User: The target is a CHAP domain-containing protein from a Pseudomonadota bacterium: MRHPVPILIWMAVLATAACSSPSLEQSIKSPPPAWSADTARASTGKAVRQPRPNPRIVKGSPGLQCVPYTRVQSGIPIRGDAWTWWSKAKGKYRRSGRPAVGSVLVIGKTRKNKYGHLAVVTRIVNDREIIVNHANWLNKGRIHLDTPVRDVSSRNDWSAVKFWYTPGNVLGKSTYPVSGFIYPKRTVANSG

The starting design is a 63-residue minibinder: QDEDDEEIIQYMVMMVNALDRAIDKAERRENGEATEKFERYLEALLEEFAEYLRRRRRRRRRQ

Structure prediction before any mutation:
């Protein structure tokens, strides 16, 4: 039987150039939003009722981008600009119009963001709200943890979303187009 | 907790970015064999990272 190769050995080998200095506390986020009342009643069938999300922004490495962050978080090895992930996943990864924990939310291009965006779903709150982790949103090189994302499409088909605006402790006003959700393979989890 | 995870994740991202640069270099040199080899290594590395993070998160939820 293979012995478990601890991930710490790999990190130790590469940690010689370890990112060091930056303080890693960042909690001046926001109190839980009022939408919490919706989650107290309507779970998507998960056992997790609460706690409420704690949206927060933490320091990342200089030059951190959403794509490399998403690759690490999801295990999906797609490369290239965020918006291209949708087409590149066709035939290789399951694509869906619905979120699941571990899936990658793909934001299409807009006139303000020619590269699109990616976020990893960490929790399903209800039929119109998920929680995501992502990077390089709003602020270069920043990591956004526990960010609520709301489906604002009229048909509840996740084609259009709004992101929580953590610095202002409110749901953001901008609406973003969604290509869909990319699901990691079971074989990615099976390689141990 | 989440902050500790983020530090580990940033190390993982650094390693992935270095490998991305190696792949880009191999592609520019039109070395298809090296490109494919590095892409397979990237895929394997990401599988290890994702499994590590899933195990770490399961342990924290049981506490």
């Amino acid at each position: 039987m293979r012995h478990p190769v601890p991930i710490l050995i790999w990190m130790a080998v590469l940690a010689t150039a370890a990112c060091s200095s930056p303080s890693l506390e960042q909690s001046i986020k926001s109190p839980p939003p009022a939408w919490s009342a919706d989650t107290a009643r309507a779970s998507t069938g998960k056992a997790v009722r609460q706690p409420r999300p704690n949206p927060r922004i933490v320091k990342g490495s200089p030059g951190l981008q959403c794509v490399p962050y998403t690759r690490v978080q999801s295990g999906i090895p797609i490369r290239g600009d965020a918006w291209t992930w949708w087409s590149k996943a066709k035939g290789k990864y399951r694509r869906s119009g619905r979120p699941a924990v571990g899936s990658v939310l793909v934001i299409g291009k807009t006139r303000k963001n020619k590269y699109g965006h990616l976020a990893v779903v960490t929790r399903i709150v209800n039929d119109r709200e998920i929680i995501v982790n992502h990077a390089n949103w709003l602020n270069k090189g920043r990591i956004h943890l526990d960010t609520p994302v709301r489906d604002v499409s009229s048909r509840n088909d996740w084609s259009a979303v709004k992101f929580w605006y953590t610095p202002g402790n409110v749901l953001g006003k901008s609406t973003y187009p969604v290509s869909g959700f990319i699901y990691p393979k079971r074989t990615v989890a099976n390689s141990g | 907790q989440d902050e500790d995870d983020e530090e580990i994740i940033q190390y993982m991202v650094m390693m992935v970015n270095a490998l991305d640069r190696a792949i880009d270099k191999a592609e520019r040199r039109e070395n298809g064999e090296a490109t494919e080899k590095f892409e397979r290594y990237l895929e394997a590395l990401l599988e290890e990272f994702a499994e590590y993070l899933r195990r770490r998160r399961r342990r924290r939820r049981r506490q």

How does it sit?

Expert: The structures and outcomes here all come from computation, not measurement. Two binder helices meet the target. On the first, M12, V13 and V16 cover a patch formed by target L64, P68 and V72, while D20, D24 and E27 pair with target R79. The second lays L46 across target R71, V72, G75 and P77.

User: Each round edits the parent, the best design so far. The first changes D to W at position 20 and E to M at 47. D20 forms salt bridges with target R71 and R79; E47 has no lasting contact.

Expert: The variant is far less likely to bind, by the model, and has no reliable pose. Losing an acid between two arginines is a plausible cause, though the edits are not separated.

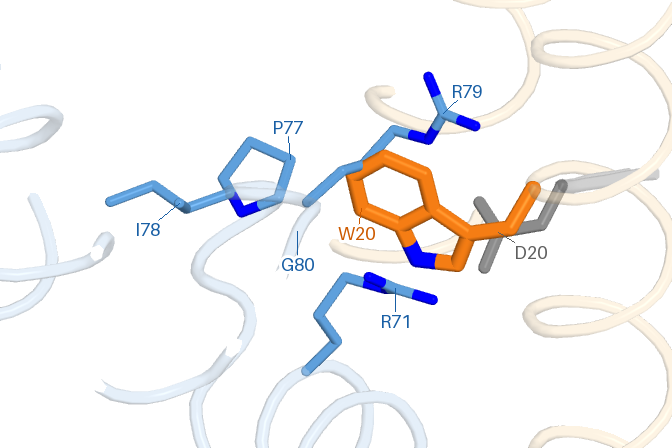
D to W at position 20 near target R71 and R79, with the old side chain gray, the new one orange and target residues blue. Only one of the repeated predictions is pictured each time, with dashes for its possible hydrogen bonds; the description keeps to bonds found in a majority of the models.

User: Next come E to I at position 6, Y to P at 11 and M to V at 12. E6 hydrogen-bonds to target Y69 and touches I143 and L145, Y11 grazes target M11, and M12 meets target V72.

Expert: Together they are predicted to destabilize the complex. The pose is uncertain, but proline may disrupt the first helix.

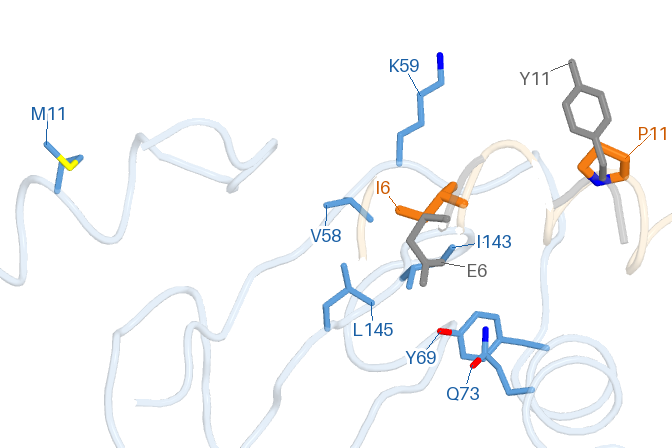
E to I at position 6 and Y to P at 11, with target M11, Y69, I143 and L145.

User: What about R to A at position 58, on the second helix, with no steady target contact?

Expert: Binding becomes less likely, by the model. No dependable pose emerges, and the contacts offer no explanation.

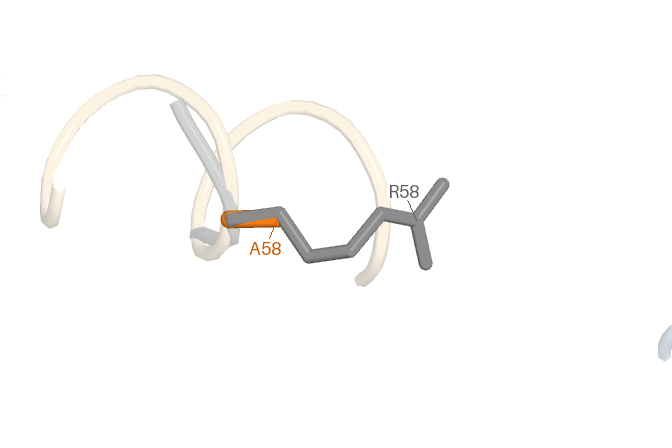
R to A at position 58, with no target residue close enough to draw.

User: Take E to Q at position 27, L to Q at 46 and R to F at 57. E27 pairs with target R79, L46 covers the target's V72 to P77 stretch, and R57 hydrogen-bonds to target Q73.

Expert: A large destabilization is predicted, with no clear placement. The lost charge, lost leucine or lost hydrogen bond could each contribute.

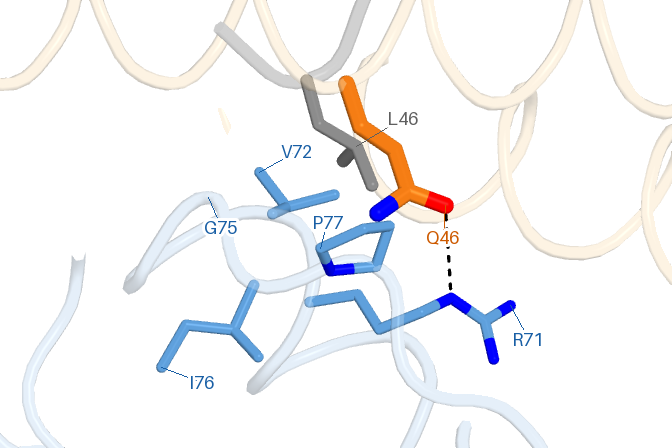
L to Q at position 46, with target R71, V72, G75 and P77.

User: And D to I at position 20, F to Y at 49 and Y to W at 52? D20 holds the two target arginines, F49 brushes target V72, and Y52 has no regular partner.

Expert: By the model, this is much less likely to bind, and its pose is unresolved. Both replacements of D20 remove its charge, which suggests the acid matters, though neither comes alone.

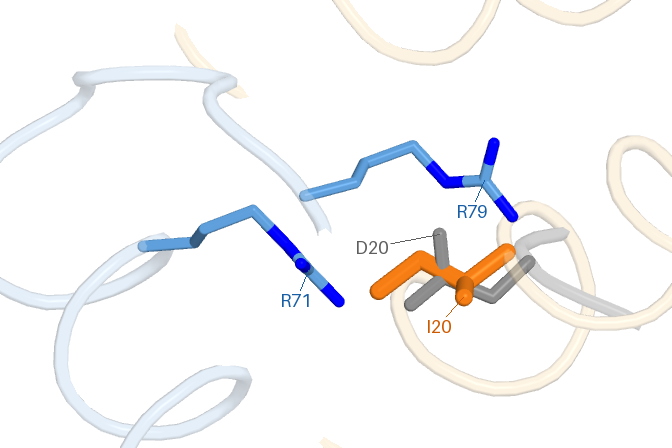
D to I at position 20, with target R71 and R79.

User: Now I to T at position 9, M to Y at 15 and R to V at 57. These touch target Y69, L14 and Q73, respectively.

Expert: The set is predicted to destabilize the complex severely. Without a trustworthy pose, no single edit can be blamed.

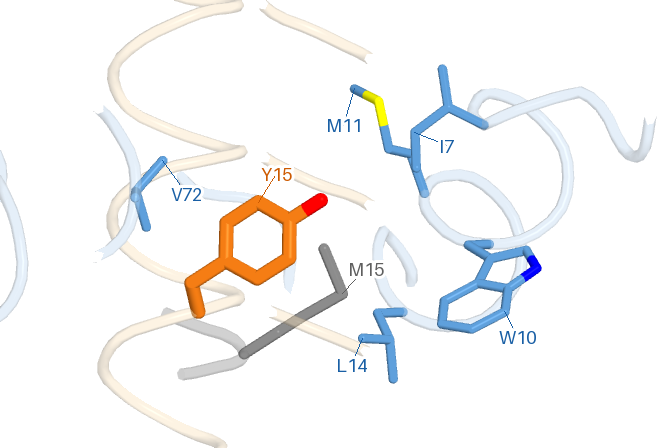
M to Y at position 15, with target W10, M11 and L14.

User: How about L to Y at position 42 and L to G at 46? L42 lies against target R79, and L46 against target R71, V72, G75 and P77.

Expert: The model makes binding far less likely and cannot place the binder firmly. Glycine strips away a well-connected side chain and tends to loosen helices, which may explain it.

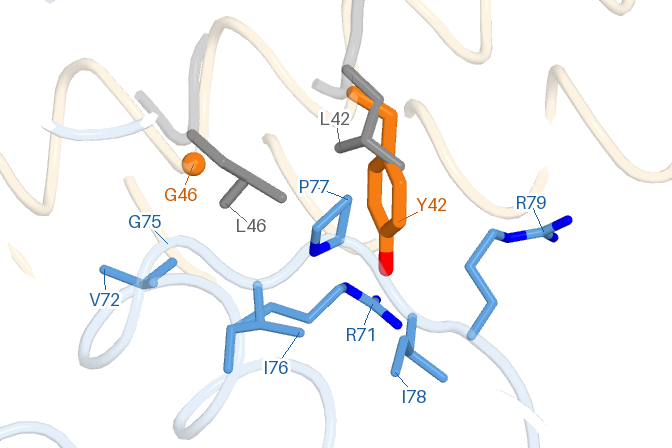
L to Y at position 42 and L to G at 46, with target V72, P77 and R79.

User: Consider V to I at position 16, E to G at 27 and Y to A at 52. V16 touches target V72, E27 pairs with target R79, and Y52 lacks a steady contact.

Expert: These are predicted to destabilize the complex greatly, leaving the pose in doubt. Crowding at 16 and a lost salt bridge are both possible causes.

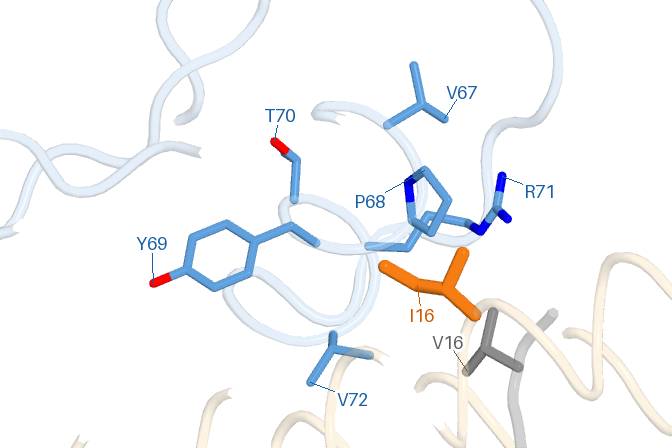
V to I at position 16, with target P68, Y69 and V72.

User: What does A to Q at position 50 do? This second-helix alanine only skims target V72, S74 and G75.

Expert: It is predicted to stabilize the complex, and the variant becomes the parent. Q50 hydrogen-bonds to the backbone of target V72 and rests against S74 and G75. The longer, polar side chain probably reaches a partner that alanine cannot. The pose shifts, bringing binder V13 onto target Y69 and binder R54 near target R186, while binder D2 loses its salt bridge.

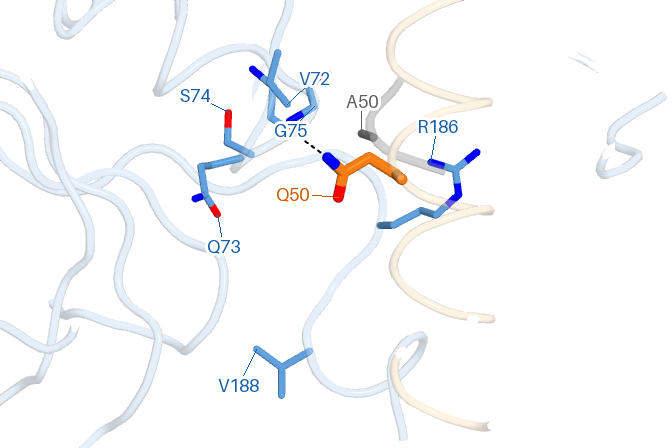
A to Q at position 50, with target V72, S74 and G75.

User: Then D to E at position 24 and R to K at 54? D24 pairs with target R79, and R54 sits near the like-charged target R186.

Expert: This pair is less likely to bind, by the model. In a shifted pose, E24 only grazes target R79, binder E39 pairs with that arginine, and K54 meets target W35. Both charges are preserved, so side-chain length or shape may matter.

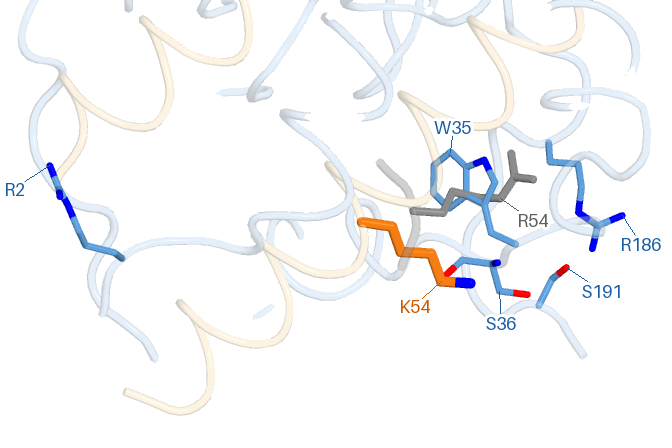
R to K at position 54, with target W35 and R186.

User: Next is N to M at position 17, where the first helix touches target P68.

Expert: The model rates this more likely to bind, so it carries forward. As the pose adjusts, M17 keeps target P68 and adds G63 and L64. A flexible, nonpolar side chain likely suits this greasy patch better than a short amide.

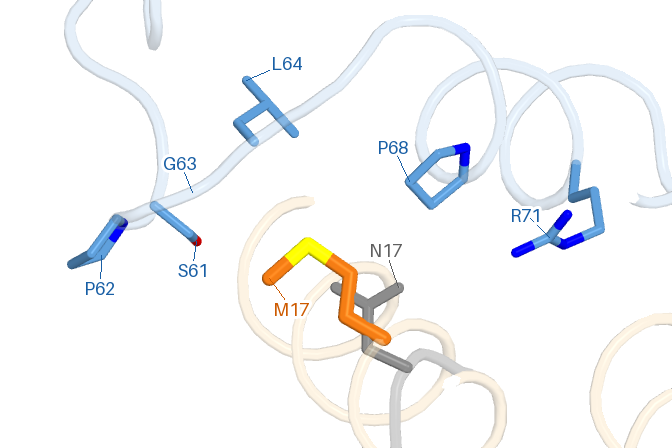
N to M at position 17, with target G63, L64 and P68.

User: What of Q to V at position 10 with R to S at 29? Q10 hydrogen-bonds to the backbone of target K59 and touches G60 and I143; R29 has no consistent contact.

Expert: Stabilization is predicted, and both edits join the parent. The binder shifts, V10 nestles against target G60 and L64, and binder V13 also reaches L64. S29 stays clear. Nonpolar packing may outweigh the lost hydrogen bond, but neither edit is isolated.

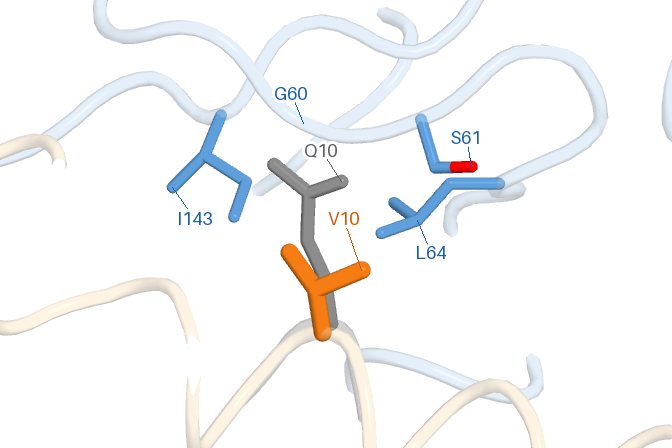
Q to V at position 10, with target G60, L64 and I143.

User: Now E to Q at position 3, L to V at 45 and R to E at 55. E3 touches target V58 and hydrogen-bonds to the K59 backbone, L45 meets target W10, and R55 skims target H3 and P4.

Expert: Predicted stability is essentially unchanged, so the parent stays. Q3 keeps the backbone bond, while V45 and E55 make no lasting contact. The lost contacts seem dispensable, unless opposing effects cancel.

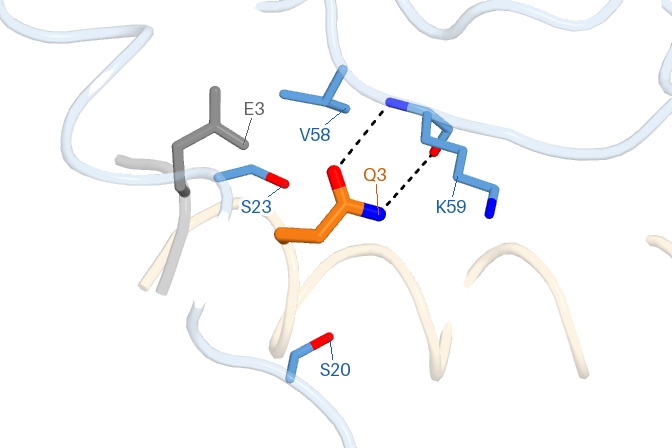
E to Q at position 3, with target V58 and K59.

User: And D to N at position 2? In this parent, D2 forms a salt bridge with target R56.

Expert: It is about as likely to bind, by the model, and is not kept. N2 only brushes target R56, suggesting that this bridge at the helix tip adds little.

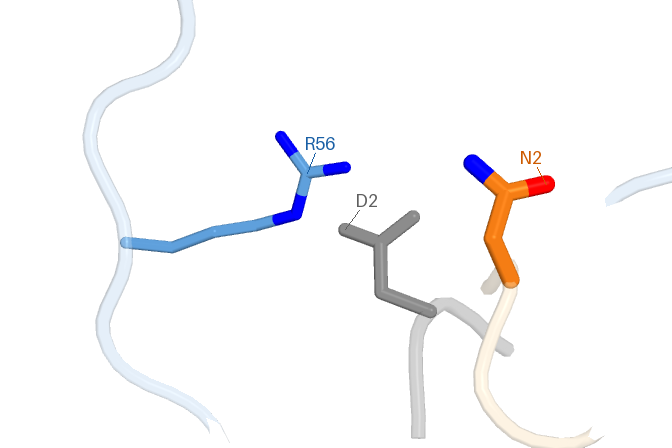
D to N at position 2, with target R56.

User: Take D to G at position 2, E to D at 48 and F to Y at 49. D2 pairs with target R56, E48 grazes target P6 and W10, and F49 lies on target V72.

Expert: The trio is predicted to destabilize the complex. G2 loses contact, D48 hydrogen-bonds to target W10, and Y49 stays on V72. Since asparagine is tolerated at 2, the lost charge is an unlikely sole cause; glycine's flexibility or the other edits may be responsible.

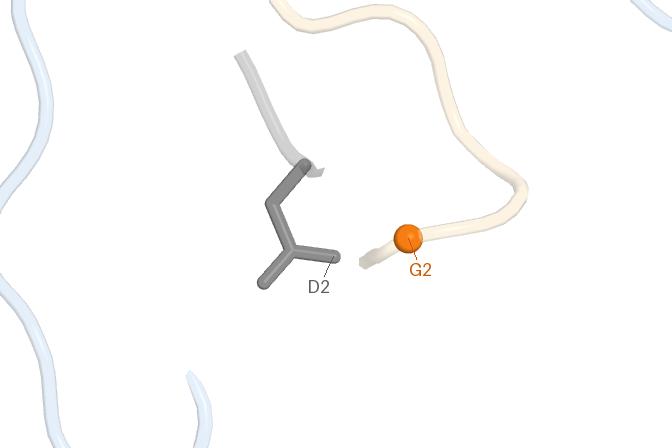
D to G at position 2, with no target residue close enough to draw.

User: How about I to T at position 9, E to G at 30 and E to R at 51? I9 touches target Y69; neither loop residue E30 nor second-helix E51 has a steady contact.

Expert: Binding is more likely, by the model, making this the new parent. The pose shifts, but T9 still meets target Y69, and G30 and R51 have no regular partners, so the contacts do not explain the gain. T9 also appears in an earlier losing set, so its effect remains unclear.

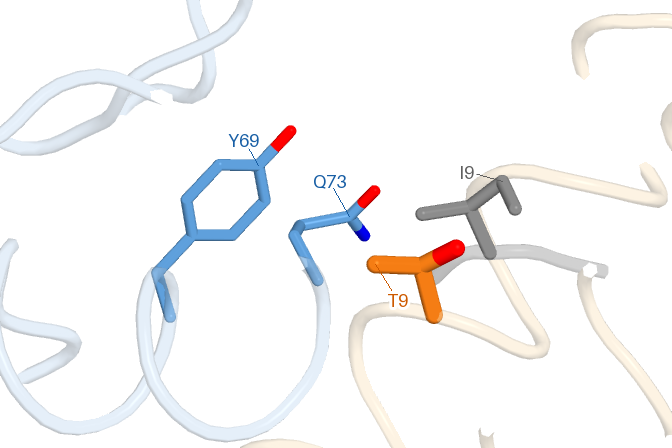
I to T at position 9, with target Y69 and Q73.

User: What about E to I at position 6 and M to S at 12? E6 now rests on target V58 and L145, and M12 on target V72.

Expert: They are predicted to destabilize the complex, and the parent stands. I6 keeps only target V58. S12 still touches target V72, but binder L53 loses it. Thinner coverage of these nonpolar residues may be the cost.

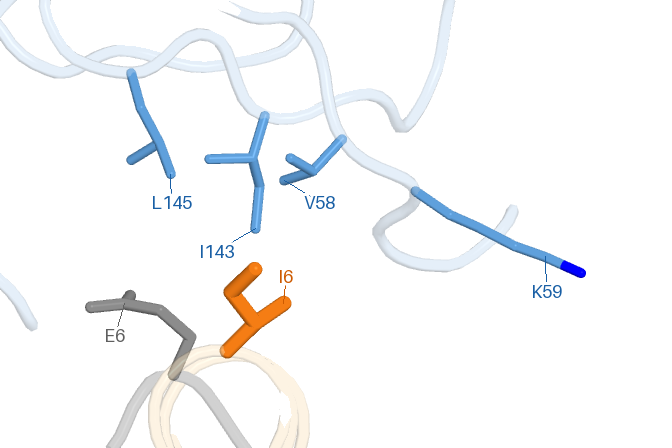
E to I at position 6, with target V58 and L145.

User: Which design is best overall, and what does this target want?

Expert: The best carries T9, V10, M17, S29, G30, Q50 and R51. By the model, it is far more likely to bind than the start and has a well-defined interface: QDEDDEEITVYMVMMVMALDRAIDKAERSGNGEATEKFERYLEALLEEFQRYLRRRRRRRRRQ

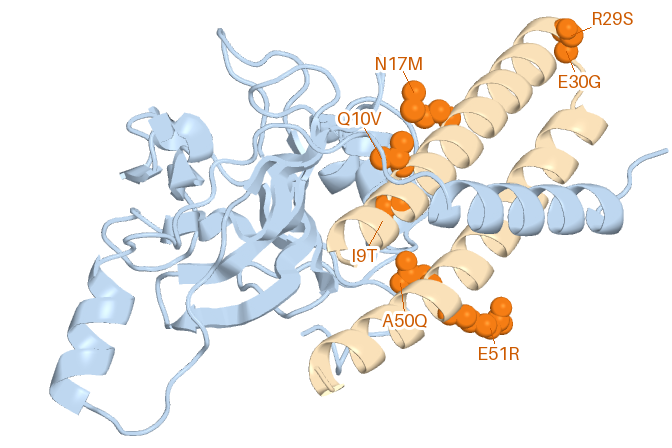
The final complex, with the target pale blue, the binder pale orange and side chains that differ from the start as orange spheres.

The predictions favor nonpolar side chains at binder positions 10, 12, 13, 16, 17, 46, 49 and 53, covering the target surface around L64, P68 and V72. They favor glutamine at 50 to reach the target backbone, and acids at 20, 24 and 27 facing target R79, with D20 also engaging R71. M17 and Q50 have the clearest support, as each improves the prediction alone; the rest is inferred from contacts and combined edits.

The charge at binder position 2 appears optional. The predictions discourage alanine at 58 and, more tentatively, removing the acids at 20 or 27, replacing L46 with glutamine or glycine, shrinking M12, or putting proline in the first helix.